Researcher: The target is translation initiation factor 1A: MAEGDENITNASGEEQQGMRKVKLPKKEQNEMFAVVSKLLGANKILAICQDSKERNCRIPGRMKKRIWLREGDLIIIKIWDFQPTKADVVWRYSNTQKHYLANRGYLKGLPI

The starting design is a 71-residue minibinder: SMYQYLYNYFYNKFLYRVNKGYSRSEIYDDMAGLFQEYFQDNEEYMDEEEEEDFDEVNQEMHELVMSYEGQ

Here is the predicted structure of the unmutated complex.
């Protein structure tokens, strides 16, 4: 899947000359789209993933001070190699990016 | 200092949106993206002290946005 060259980034407030590509999950790295269903505290969240499974997802230490998450946010998760019921949070999308991806059919199966 | 630069940078982004009448939810969404993209674009150039300054500004701005009682 080769997307992103026509994407609008939500880099609001910065006068960037051109569009930032919208990041897509890297299937070869066990990534997929997911939606935050609940914030669990202790750097954990529940996410409904694109494969219709609900996973307890860890916010990695490098990210935990830096990412702003709310229920309903579209994210990328990376499934653990040998425990596929668990995942790490990788990226957060803006609402504009979420709507763009939904309109282009990337988010089938998610409760958007 | 790096802290003062980062604080002013992100505070101006926040203030711009307050002045445009954005709701707290809209500001949250935009600021979340700004911090995430800034770190992605700059992390390879930041040393440990700069990362600590970034993280401190990020936390202060999160608290500011969450306390904002605008629209």
């Amino acid at each position: 899947m080769a997307e992103g060259d026509e994407n609008i980034t939500n880099a609001s407030g910065e006068e960037q000359q051109g569009m930032r590509k919208v990041k897509l999950p890297k299937k070869e790295q066990n990534e997929m789209f997911a939606v935050v269903s609940k914030l669990l505290g202790a750097n954990k969240i529940l996410a409904i993933c694109q494969d219709s499974k609900e996973r307890n997802c860890r916010i990695p230490g490098r990210m935990k001070k830096r990412i702003w998450l709310r229920e309903g946010d579209l994210i990328i998760i990376k499934i653990w190699d040998f425990q596929p019921t668990k995942a790490d949070v990788v990226w957060r999308y803006s609402n504009t990016q979420k709507h763009y991806l939904a309109n282009r059919g990337y988010l089938k199966g998610l409760p958007i | 200092s790096m802290y003062q630069y980062l604080y002013n940078y992100f505070y101006n982004k926040f203030l711009y949106r307050v002045n445009k009448g954005y709701s707290r939810s809209e500001i949250y969404d935009d600021m979340a993206g700004l911090f995430q993209e800034y770190f992605q674009d700059n992390e390879e150039y930041m040393d440990e002290e700069e990362e600590e300054d970034f993280d401190e500004v990020n936390q202060e701005m999160h608290e500011l946005v969450m306390s904002y009682e605008g629209q």

Where do they meet?

Modeller: Binder helices 2 and 3 surround the target's loop residue W68, and helix 2 also lies against its strand residues W91 and R92. The target's basic R20, R66 and R70 border the site. All structures and binding effects here are computed, not measured.

Researcher: What does G33N do in helix 2?

Modeller: Predicted affinity increases. Glycine only grazes target R92, whereas asparagine rests against target S94, and binder N58 gains packing against target W68. The added side chain probably fills unused space. This variant becomes the template, the design on which further mutations are made.

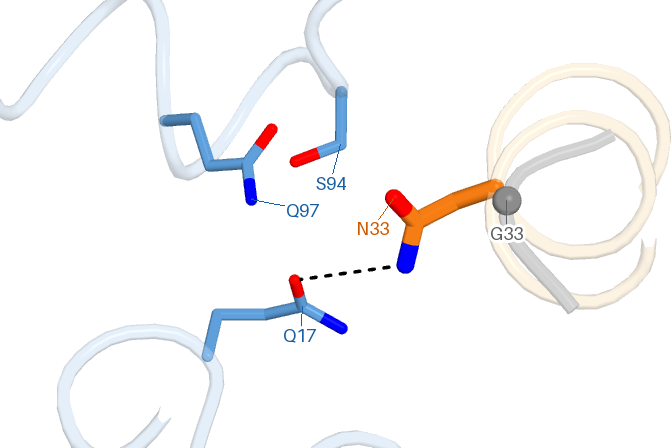
G33N near target Q17, S94 and Q97, with the old side chain gray, the new orange and target residues blue. These views use one predicted model apiece and draw its polar contacts as dashes; the text goes by what most predictions agree on, which may be fewer bonds.

Researcher: And A32Y next door?

Modeller: It is predicted to be severely damaging. Alanine nestles against target W68 and R92, but with tyrosine the binder cannot be placed reliably. The likely reason is that this spot has no room for a ring. Alanine stays.

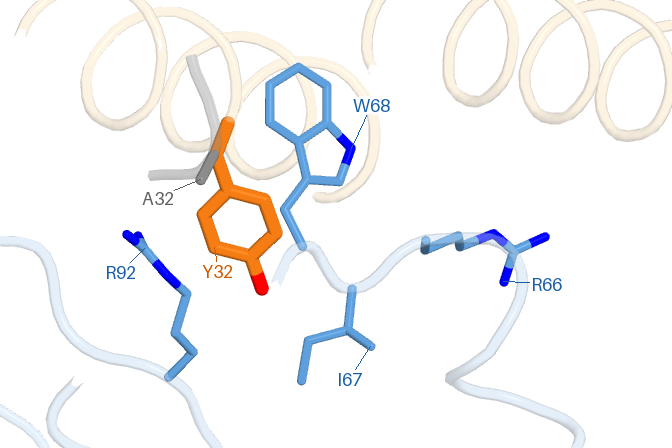
A32Y with target R66, I67, W68 and R92.

Researcher: How about S25D?

Modeller: It is predicted to be harmless, without a gain. Serine hydrogen-bonds to target R70 through both backbone and side chain, while aspartate forms a salt bridge with it. The two arrangements appear equivalent, and the template keeps serine.

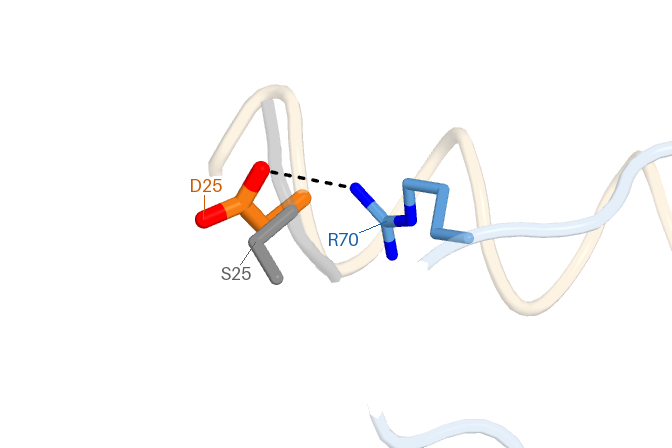
S25D beside target R70.

Researcher: What happens with E37D?

Modeller: Predicted affinity decreases sharply. Both acids lie against target R20 and form a salt bridge with it, but the binder shifts. Aspartate is one carbon shorter, so keeping that pairing may pull the helix out of place. Glutamate remains.

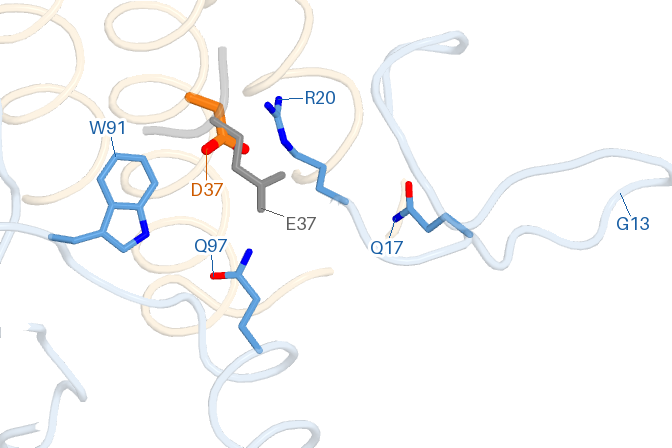
E37D with target Q17, R20, W91 and Q97.

Researcher: And D30E?

Modeller: This variant is superior by the score and becomes the template. Neither acid holds a lasting contact with the target from this helix 2 position, so the contacts leave the gain unexplained.

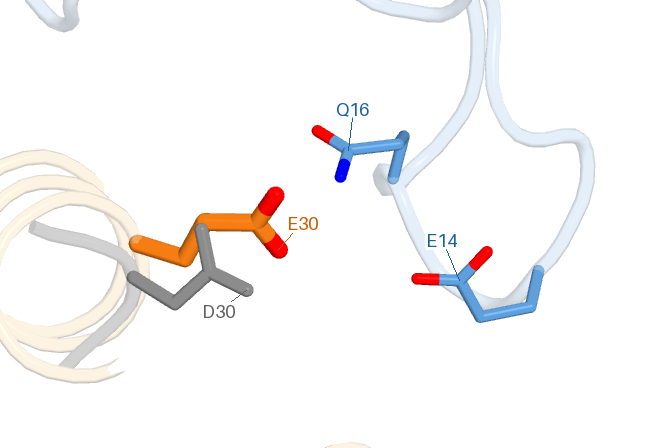
D30E with target E14 and Q16.

Researcher: What about F35L?

Modeller: It is predicted to be tolerated, with little change. Leucine touches target W68 as phenylalanine does, while binder M61 gains packing against that ring and binder N58 loses it. An aliphatic side chain seems to serve as well as an aromatic one, but the mutation is not adopted here.

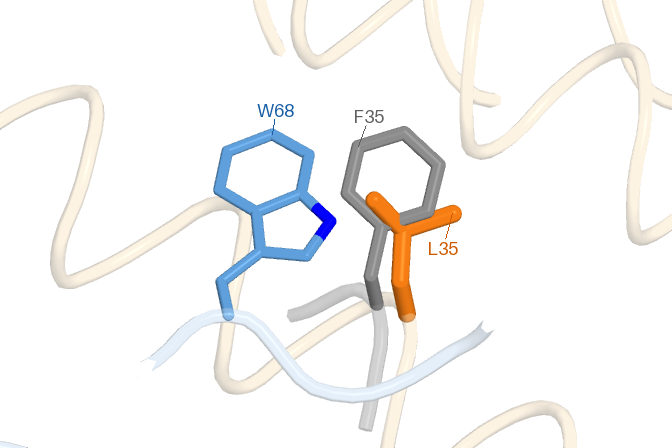
F35L beside target W68.

Researcher: How does Q40E fare?

Modeller: It is expected to enhance affinity. Glutamine hydrogen-bonds to target R20, whereas glutamate forms a salt bridge with target K23 as the binder shifts. Both rest on target W91. A negative charge plausibly suits this basic patch, and E40 joins the template.

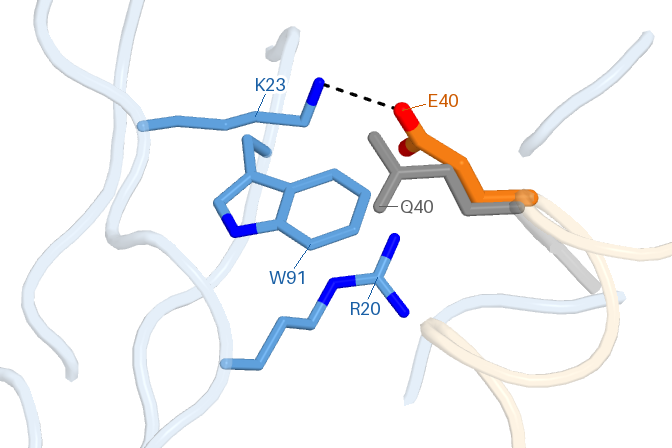
Q40E with target R20, K23 and W91.

Researcher: What about Y28M/Q36E/H62Y together?

Modeller: The combination is far inferior by the score, with no dependable binding geometry, and is dropped. In the template, Y28 touches target W68 and R70, Q36 lies against target W91 and R92, and H62 reaches target W68 from helix 3. All three alter the center of the interface, so no single mutation can be blamed.

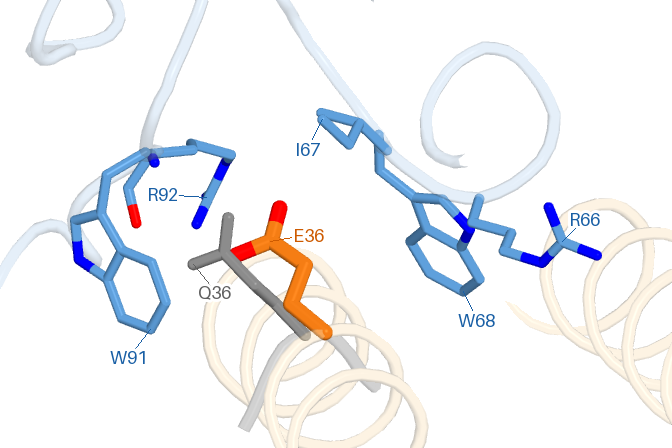
Q36E with target R66, I67, W68, W91 and R92.

Researcher: And N58P in helix 3?

Modeller: It is predicted to be very harmful. Asparagine hydrogen-bonds to target W68 and the backbone of target R66, while proline merely leans on R66. Proline cannot donate hydrogen bonds and may also distort the helix. New packing of binder F54 against target R66 and binder D55 against target K65 does not compensate.

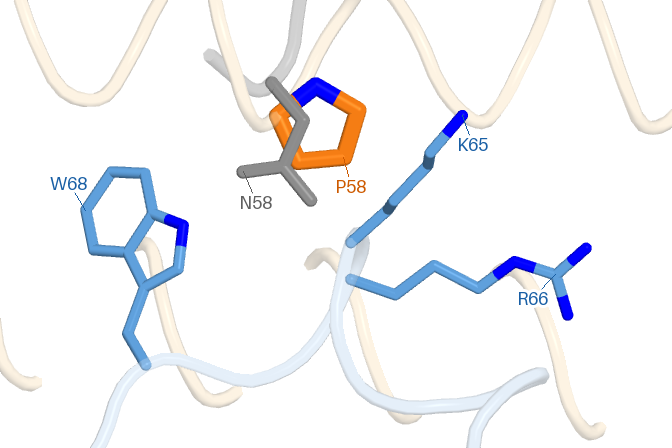
N58P with target K65, R66 and W68.

Researcher: What does N58S do?

Modeller: It is expected to reduce affinity. Serine keeps the hydrogen bond to target W68, but its backbone partner becomes target K65 instead of R66. Binder F54, D55 and Q59 gain contacts with that loop, while binder E37 loses its hydrogen bond to target Q97. The shorter side chain may seat the helix less well. The template keeps N58.

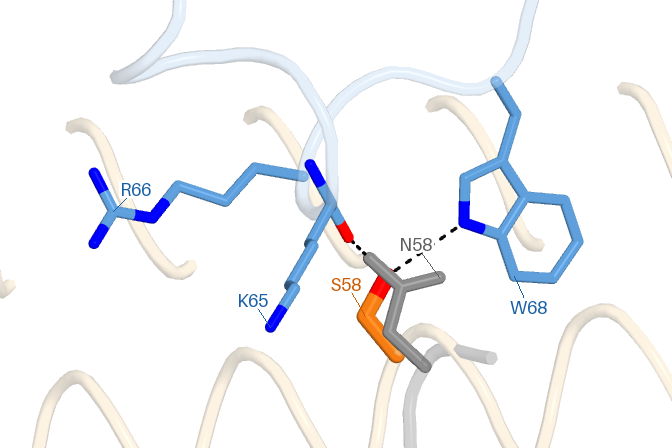
N58S with target K65, R66 and W68.

Researcher: Back in helix 2, how about Y28H?

Modeller: Predicted affinity decreases greatly. Histidine still lies against target W68 and R70 and even adds a hydrogen bond to R70, yet the binder moves. Tyrosine's larger ring probably fits these residues better, so it stays.

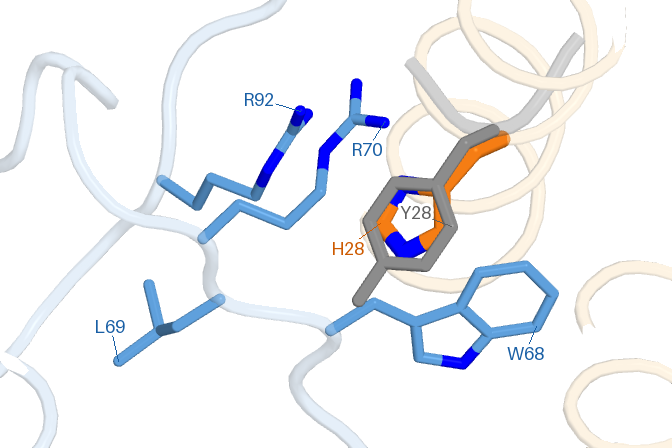
Y28H with target W68, L69, R70 and R92.

Researcher: And Q36V?

Modeller: By the score, it is far inferior and is set aside. Glutamine contacts target W91 and R92 and hydrogen-bonds to the R92 backbone. Valine reaches only W91, the binder shifts, and its F54 meets target R66. A short, beta-branched side chain may be unable to span this gap.

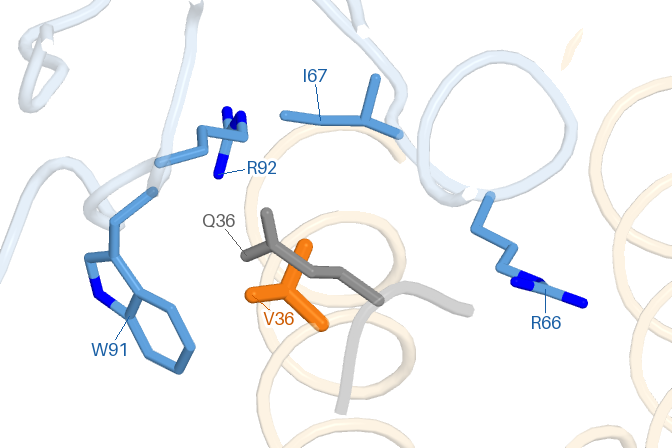
Q36V with target R66, I67, W91 and R92.

Researcher: What happens with N8D/F35L/Q36L?

Modeller: The set is predicted to be advantageous, and all three enter the template. Binder L36 gives up glutamine's hydrogen bond but touches target M63 and I67 as well as W91 and R92. Binder L35 stays against target W68, and position 8 in helix 1 makes no persistent contact before or after. Binder F39 and M61 gain packing against target R62 and W68 respectively, while binder D55 loses packing and N58 a hydrogen bond at target R66.

Leucine's reach into a hydrophobic patch could explain the contrast with valine, especially as F35L alone changes little. Still, no variant isolates Q36L from N8D.

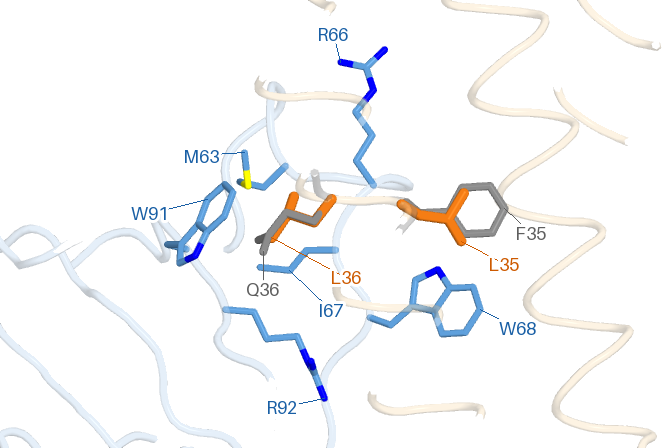
Q36L and F35L with target M63, I67, W68, W91 and R92.

Researcher: How about E51S in helix 3?

Modeller: Predicted affinity is essentially unchanged. A hydrogen bond replaces the salt bridge to target R66. Binder D55 also pairs with that arginine, which may make the charge at 51 dispensable. The template retains E51.

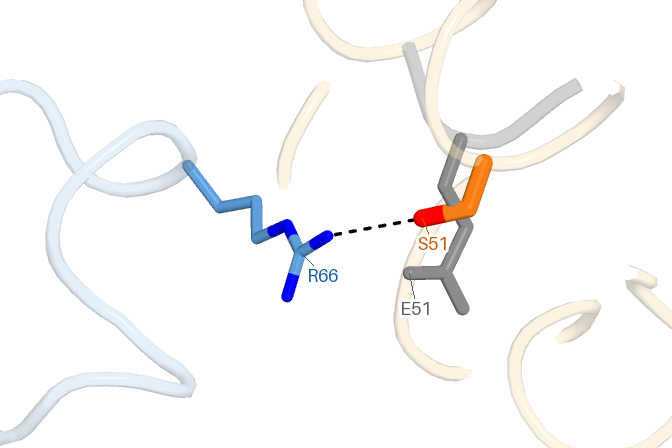
E51S beside target R66.

Researcher: And Y28W/D29N/A32I?

Modeller: Together they are predicted to be highly damaging, and none is kept. Binder W28 and I32 retain their predecessors' partners, while N29 loses the salt bridge to target R92 and adds a hydrogen bond to target N95. Despite new contacts from binder E30, N33 and L36, binder S25 lets go of target R70 and binder M31 leaves target W68. Crowding, lost charge or both could be responsible.

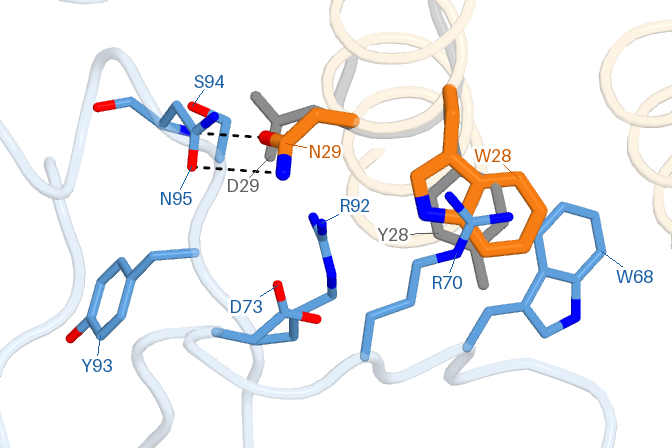
D29N and Y28W with target W68, R70, R92, S94 and N95.

Researcher: What does D29Y do alone?

Modeller: It is expected to reduce affinity substantially. Aspartate forms a salt bridge with target R92, hydrogen-bonds to R92 and N95, and touches S94. Tyrosine instead bonds to target D73 and rests against it and N95. Binder S25 also loses target R70, and binder A32 loses target R92. A compact acid seems to anchor this stretch, so D29 stays.

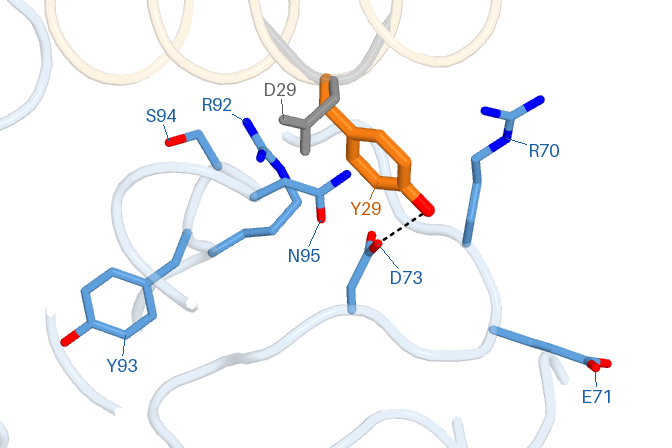
D29Y with target R70, D73, R92, S94 and N95.

Researcher: And E37K?

Modeller: This is predicted to be strongly harmful. Glutamate pairs with target R20, lies against W91 and hydrogen-bonds to Q97. Lysine only brushes W91, and as the binder shifts, its D41 loses the salt bridge to target R20 and its L36 leaves target R92. Repulsion from R20 is a likely cause. The template is unchanged.

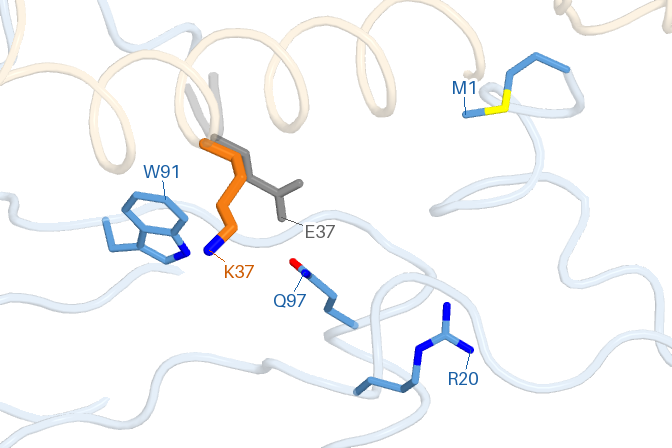
E37K with target M1, R20, W91 and Q97.

Researcher: Which design is best overall?

Modeller: The one carrying N8D/D30E/G33N/F35L/Q36L/Q40E. It is far superior to the start by the score, and its interface is predicted with confidence: SMYQYLYDYFYNKFLYRVNKGYSRSEIYDEMANLLLEYFEDNEEYMDEEEEEDFDEVNQEMHELVMSYEGQ

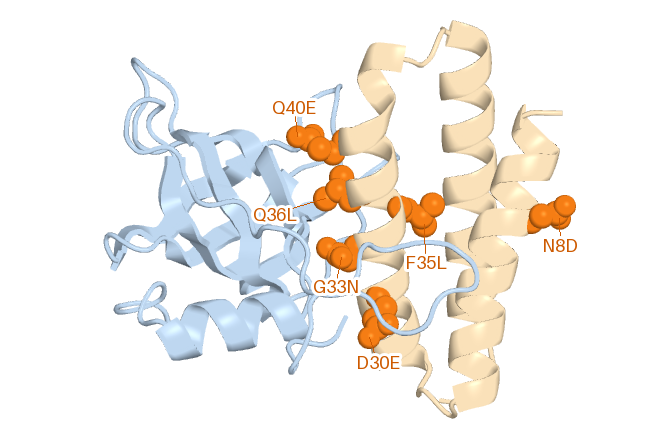
The final complex, with the target pale blue, the binder pale orange and side chains that differ from the start as orange spheres.

Researcher: What does this target want from a binder?

Modeller: The predictions favor a close-fitting, largely hydrophobic cradle for target W68, built from binder Y28, M31, A32, L35, M61, H62 and V65, with a hydrogen bond from N58. They prefer tyrosine at 28, a small residue at 32 and asparagine at 33 and 58, while 35 accepts leucine or phenylalanine. Position 36 appears to need enough length to reach both target W91 and R92, as leucine does.

Around that core they favor acids facing the target's basic residues: binder D29 at target R92, E37 and D41 at target R20, and E40 at target K23 and R62. Binder E43 pairs with target R62 too, and binder E51 and D55 with target R66. Positions 25 and 51 accept either serine or the acid tried there.

The predictions disfavor bulk at 29 or 32, histidine at 28, valine at 36, a shorter or positive side chain at 37, and proline or serine at 58.